A tyrosine on a loop stands out in the otherwise largely helical site studied here. The target is a DUF6285 domain-containing protein from an unclassified Novosphingobium, and the design is a 79-residue minibinder.

Target sequence: MTHDSLPAVPDILAAATRFLRDDLLPRLSAGDAFNVRVTVNALDLVGREIAQRAVAEAAEQRRLEAALGRSGLLGELRDDLCDLIAADADALGNPEVREILRETTLDRLAIDQPGYSGYRAARG

Starting binder: MSLRDLFFQILLRRALQMILLEYLDDPDRAPEFVRELFGDPEKRKEVFSGFFGDDEEAVERYFEENSDRFEEEFVEFLE

Backbone model:
Amino acid sequence: MTHDSLPAVPDILAAATRFLRDDLLPRLSAGDAFNVRVTVNALDLVGREIAQRAVAEAAEQRRLEAALGRSGLLGELRDDLCDLIAADADALGNPEVREILRETTLDRLAIDQPGYSGYRAARG
Amino acid sequence: MSLRDLFFQILLRRALQMILLEYLDDPDRAPEFVRELFGDPEKRKEVFSGFFGDDEEAVERYFEENSDRFEEEFVEFLE
């Protein structure tokens, strides 16, 4: 049974930020407008986190499990990669390690600043 | 955490991710990125874009007010 008539959390957040950005912000004094603008941008970040974090973390976990040859909690897998990098001065020269770090960084930038030119170029 | 500290952490986090992305393509690009950020208003505009809208003066004022904090964090990050 679906409840498609109920707004999802991301839709509620998007509606609130749209009101603030499109309706309220143009009517505010310069000082208030600045604070509201940066607050709305922080809320947009929250919206991207909610939409993307679980998928990004699942992808990171899969990459780490393949590279380390074991399964585990994401935190444990991250600690193992950090230990591997700390123990081997040439670990960051390893293409497999670099690919893991690159893809994880790109997933993070999709949340933090998807408008960054370097991110867009890397994703094509 | 104050609102100003939250904004600093958001901007710091995005900058560190950009620095790491540059490093993974070419290790020499990471310190170059940091030098560009501190020396070129167009780089600051690009890195902080979207957060301050189109207000270039707000970007420069915010960076000037927080440059010592950014420098300290970037030095630790680059080791």

All structures and binding changes are computed predictions, and none is measured. Each trial swaps binder residues in the baseline, the best design so far, and is judged against it.

## Trial 1: L21W+G50Y

L21W+G50Y likely disfavors complex formation in the model and is dropped. Both swaps add large aromatic rings, in binder helices 1 and 3. Neither design docks reliably, so contacts cannot explain the loss.

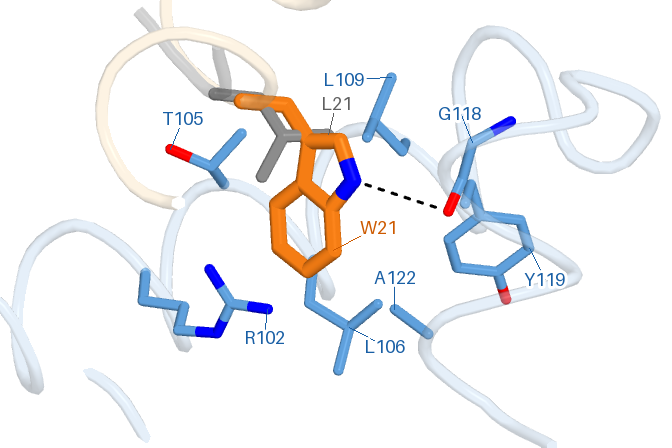
L21W near target Leu106, Leu109 and Tyr119, with the old side chain gray, the new one orange and target residues blue. The close-ups each come from a single predicted structure, whose polar contacts are dashed; the description keeps to bonds found in a majority of the models.

## Trial 2: E22A

According to the prediction, E22A likely has no effect on binding and is not kept. Removing this helix 1 charge leaves the binder's placement uncertain.

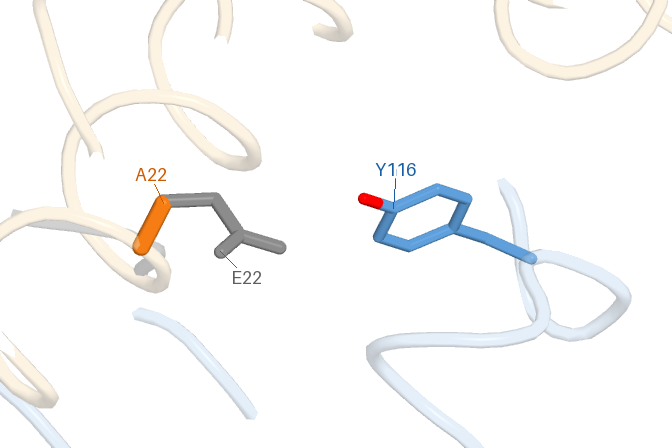
E22A beside target Tyr116.

## Trial 3: D25N

The D25N variant brings no predicted gain or loss, so the baseline stands. An amide replaces an acid of similar size in helix 1, and the binder still has no settled position.

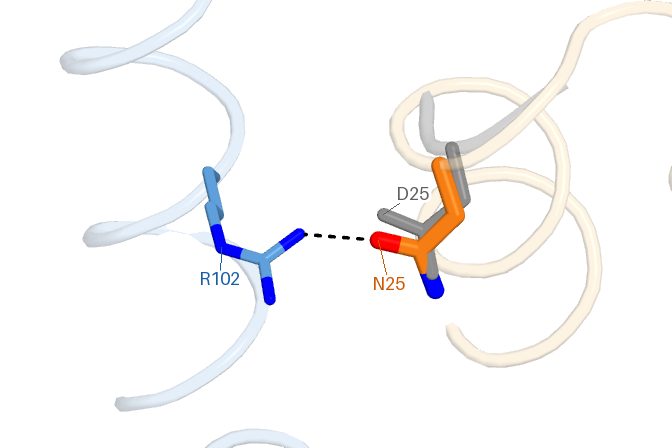
D25N beside target Arg102.

## Trial 4: L20V

L20V is expected to leave complex formation unaffected and is set aside. Docking stays unresolved with this shorter hydrophobic side chain in helix 1.

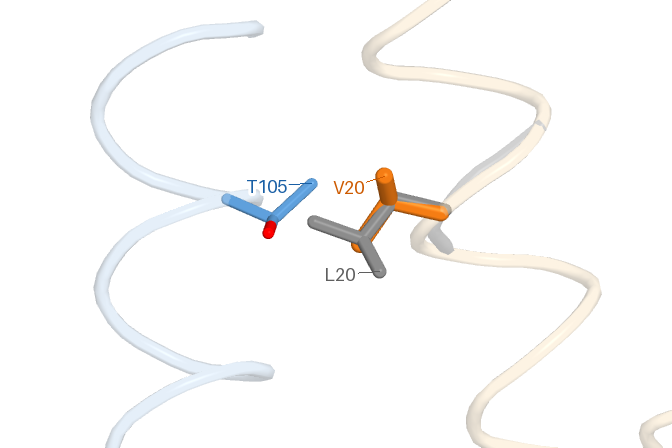
L20V beside target Thr105.

## Trial 5: R14I

From what the model says, R14I likely enhances binding, and it enters the baseline. The binder now adopts a defined position, with Ile14 of helix 1 against target Asp112 and Gln113. Although arginine might seem the natural partner for an aspartate, this spot appears to suit a compact, uncharged side chain better.

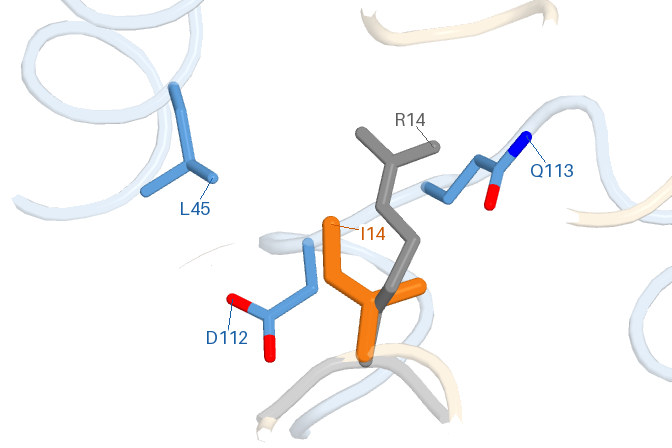
R14I with target Leu45, Asp112 and Gln113.

## Trial 6: R13N+M18Q+L21S

The R13N+M18Q+L21S variant is dropped, with far worse predicted binding. In the baseline, binder Arg13 forms a salt bridge to target Asp112, despite the nearby positive charge of target Arg108. Binder Met18 rests against target Gln113 and Tyr116, and binder Leu21 against target Leu106 and Leu109. With neutral polar residues at all three positions, reliable docking disappears. Lost charge pairing and lost hydrophobic contact are both plausible causes.

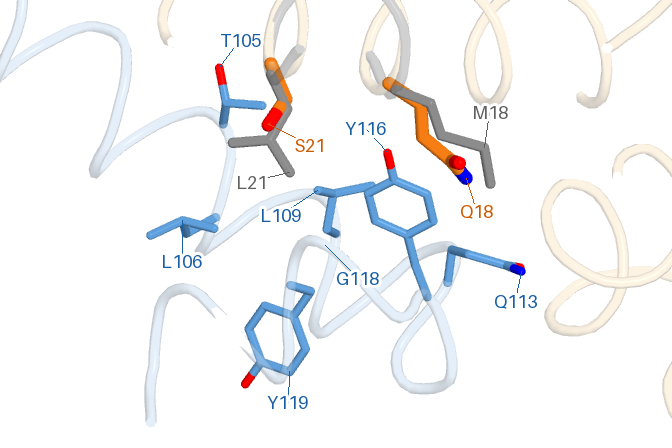
M18Q+L21S with target Leu106, Leu109, Gln113 and Tyr116.

## Trial 7: F51L+F52L

F51L+F52L is predicted to favor complex formation strongly and is carried forward. Both helix 3 residues keep their partners. Binder Leu51 meets target Val38, Asn41 and Ala42, retaining a backbone hydrogen bond to Asn41, while binder Leu52 meets target Phe34 and Val38. Binder Arg4 also gains a hydrogen bond to target Asn35. Leucines may fit this target helix better than bulky rings, though neither swap is tested alone.

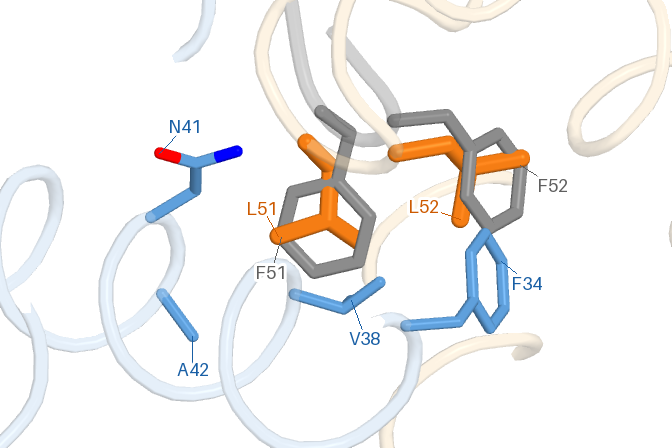
F51L+F52L with target Phe34, Val38, Asn41 and Ala42.

## Trial 8: D25W

By the model's account, D25W likely diminishes binding sharply, and it is rejected. Binder Asp25 forms a salt bridge with target Arg102, whereas tryptophan only grazes target Arg98. Binder Phe7 and Tyr62 also lose target Thr39 and Phe34, respectively, although binder Leu3 reaches target Asn35. The lost salt bridge probably matters. D25N removes the same charge harmlessly, but in a design without a defined interface.

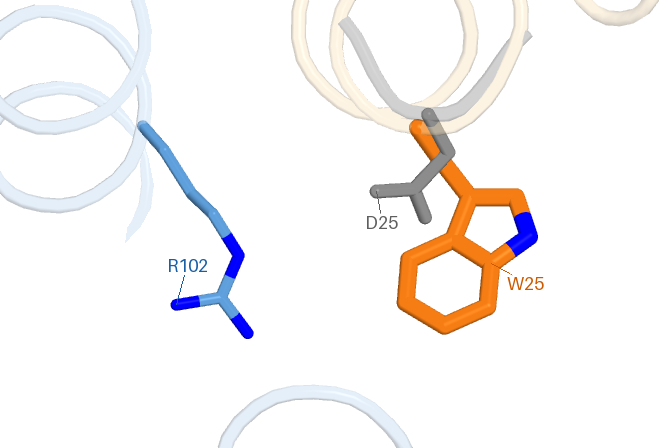
D25W beside target Arg102.

## Trial 9: L21F+G50T

The L21F+G50T variant is discarded, as its computed binding is far worse. Binder Phe21 keeps the leucine's partners and adds target Thr105, Gly118 and Ala122. Binder Thr50 hydrogen-bonds to target Gln113, which glycine only brushes. However, binder Arg4, Gln17 and Asp25 lose their respective links to target Asn35, Leu109 and Arg102. Added bulk may buy local contact at the expense of the wider fit.

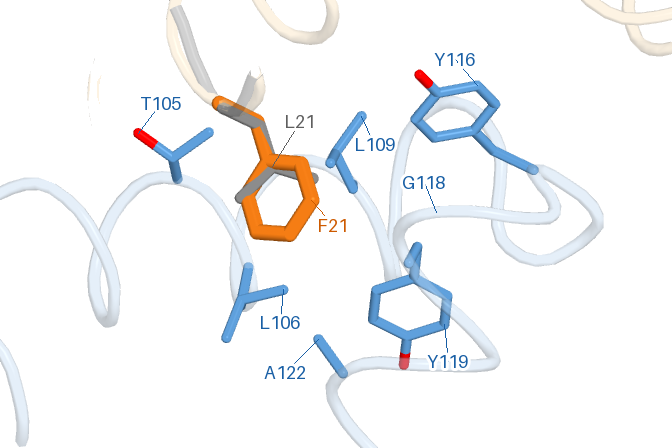
L21F with target Thr105, Leu106, Leu109, Gly118 and Ala122.

## Trial 10: I10T

I10T likely leaves modelled complex formation unaffected and is not adopted. Binder Ile10, in helix 1, lightly contacts target Ala42 and Leu45, and threonine keeps only the latter. So marginal a contact may explain the tolerance for a polar group.

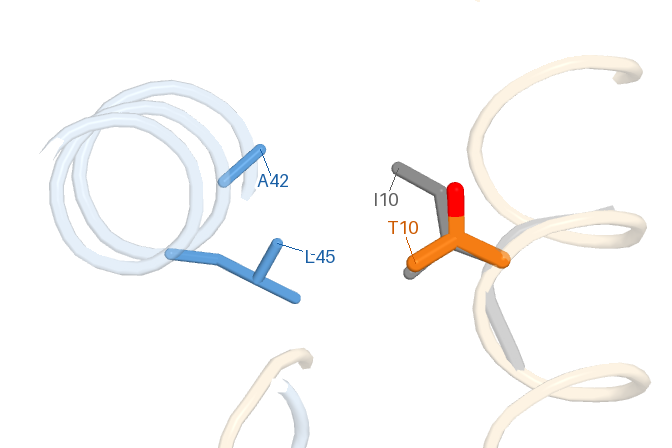
I10T with target Ala42 and Leu45.

## Trial 11: R13A+K43M+L51R

R13A+K43M+L51R is predicted to diminish binding greatly, and the baseline stands. Binder position 13 loses its salt bridge to target Asp112, position 43 its faint contact with target Tyr116, and position 51 its seat on target Val38, Asn41 and Ala42. None of the replacements holds a steady contact, and the binder shifts. Putting a charge at a largely nonpolar patch probably adds to the cost of the broken salt bridge.

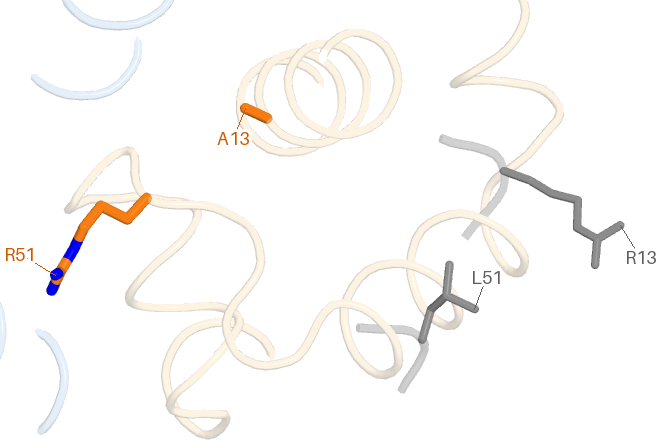
R13A+L51R, with the baseline binder superimposed on the variant and no target residues drawn.

## Trial 12: Q17E+L20Q+K45Y

The Q17E+L20Q+K45Y variant is kept as the new baseline, with better predicted binding. Binder Gln20 hydrogen-bonds to target Thr105, which leucine only skims. Binder Glu17 retains the glutamine's contacts with target Arg108 and Leu109 and adds target Asp112, despite their shared negative charge. Binder position 45, in helix 3, has no lasting partner before or after. The new hydrogen bond and an acid near Arg108 may both help, but their effects cannot be separated.

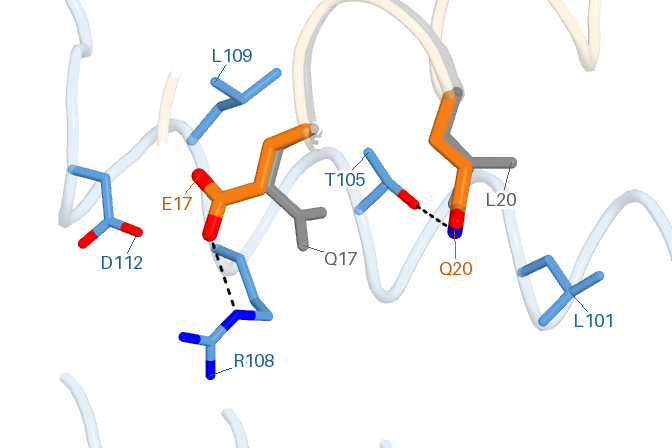
Q17E+L20Q with target Thr105, Arg108, Leu109 and Asp112.

## Trial 13: A58G

A58G is expected to leave complex formation unchanged and is not retained. Binder Ala58, in helix 4, lies against target Phe34, and glycine gives up that contact. Gains elsewhere may compensate: binder Phe7 reaches target Phe34 and Thr39, and binder Leu52 makes a backbone hydrogen bond to target Arg37.

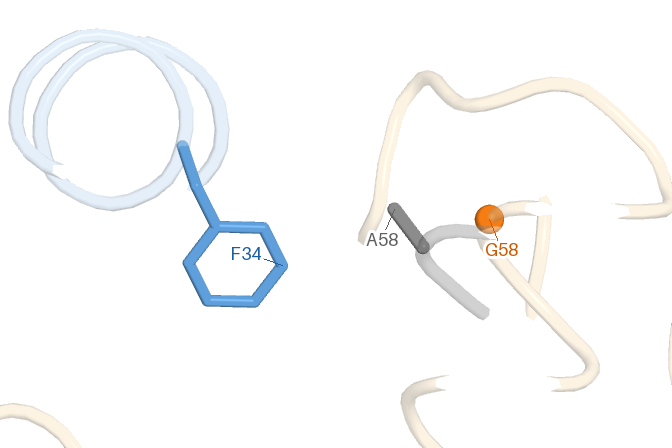
A58G beside target Phe34.

## Trial 14: L16M+Y62F

In the model, L16M+Y62F likely has no effect on binding, so neither swap is kept. Binder position 16, in helix 1, stays out of steady contact. At position 62 in helix 4, either ring meets target Phe34, suggesting that the hydroxyl is dispensable.

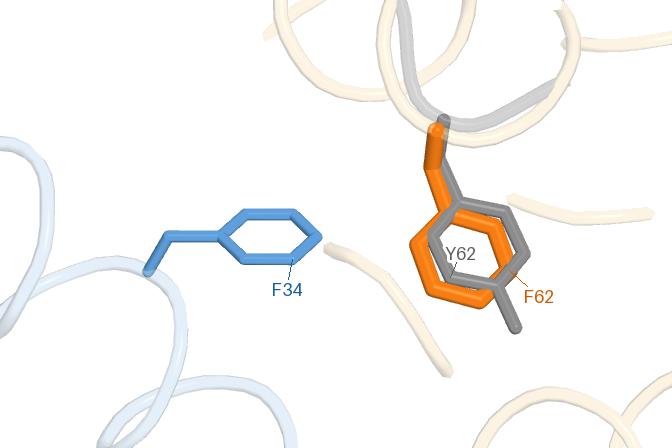
Y62F beside target Phe34.

## Trial 15: I10T+E17G+F33M

The I10T+E17G+F33M variant is dropped for much weaker predicted binding. Binder Gly17 trades the glutamate's packing for slight contact with target Thr105 and Leu109, and glycine may also destabilize helix 1. In helix 2, binder Phe33 sits against target Tyr116, which methionine scarcely reaches. Binder Thr10 again grazes target Leu45. Since I10T alone is neutral on an earlier baseline, the other swaps are likelier causes.

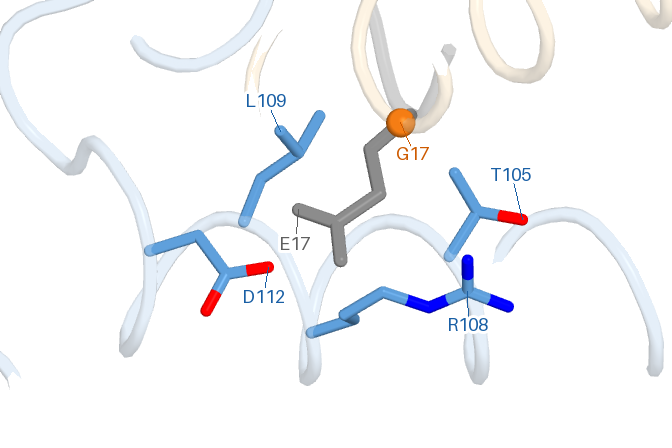
E17G with target Thr105, Arg108, Leu109 and Asp112.

## Trial 16: A58G+Y62F

A58G+Y62F likely leaves computed complex formation unaffected, and the baseline holds. Contact with target Phe34 thins at binder position 58 but persists at 62, where the ring may be enough.

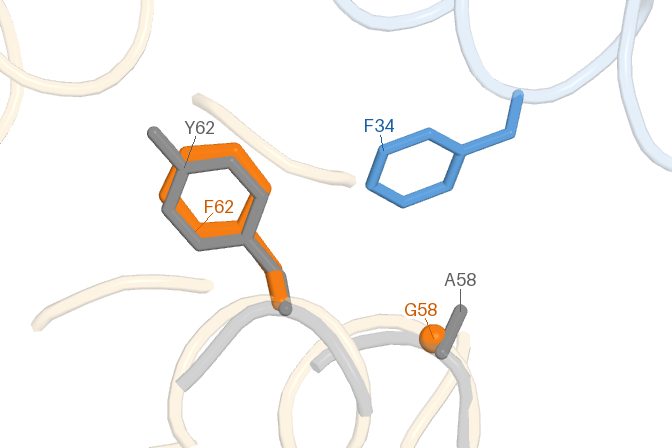
A58G+Y62F around target Phe34.

## Trial 17: A30G

The prediction for A30G is that binding likely does not change, and the swap is left out. Neither residue at this helix 2 position steadily engages the target.

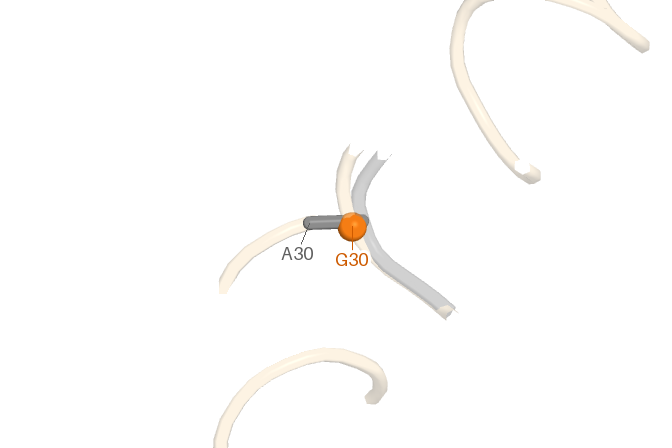
A30G, with no target residue near enough to draw.

## The resulting design

The best design comes from trial 12 and carries R14I+Q17E+L20Q+K45Y+F51L+F52L. Its interface is confidently modelled, and its predicted binding is far better than that of the starting binder.

Final binder: MSLRDLFFQILLRIALEMIQLEYLDDPDRAPEFVRELFGDPEKRYEVFSGLLGDDEEAVERYFEENSDRFEEEFVEFLE

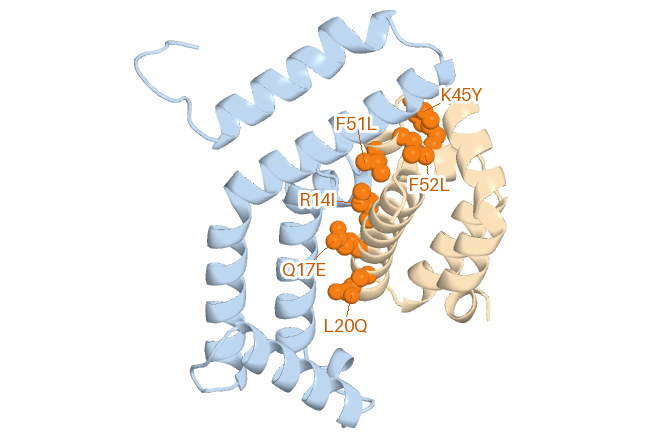
The final complex, with the target pale blue, the binder pale orange and side chains that differ from the start as orange spheres.

## What the target wants

Along binder helix 1, the predictions favor moderately sized hydrophobic residues: Ile14 against target Asp112 and Gln113, Met18 against target Gln113 and Tyr116, and Leu21 against target Leu106 and Leu109. Polar residues flank them. Binder Arg13 pairs with target Glu49 and Asp112, binder Asp25 pairs with target Arg102, and binder Gln20 hydrogen-bonds to target Thr105. Binder Glu17 lies along target Arg108 and Leu109.

Elsewhere, the predictions favor binder leucines at 51 and 52 around target Val38, and retain binder rings at 33 and 62 against target Tyr116 and Phe34, respectively. They disfavor arginine at binder position 14 and tryptophan at 25. On the weaker evidence of combined swaps, they also argue against losing binder Arg13 or Phe33, glycine at 17, polar residues at 18 and 21, extra bulk at 21 and 50, and a positive charge at 51.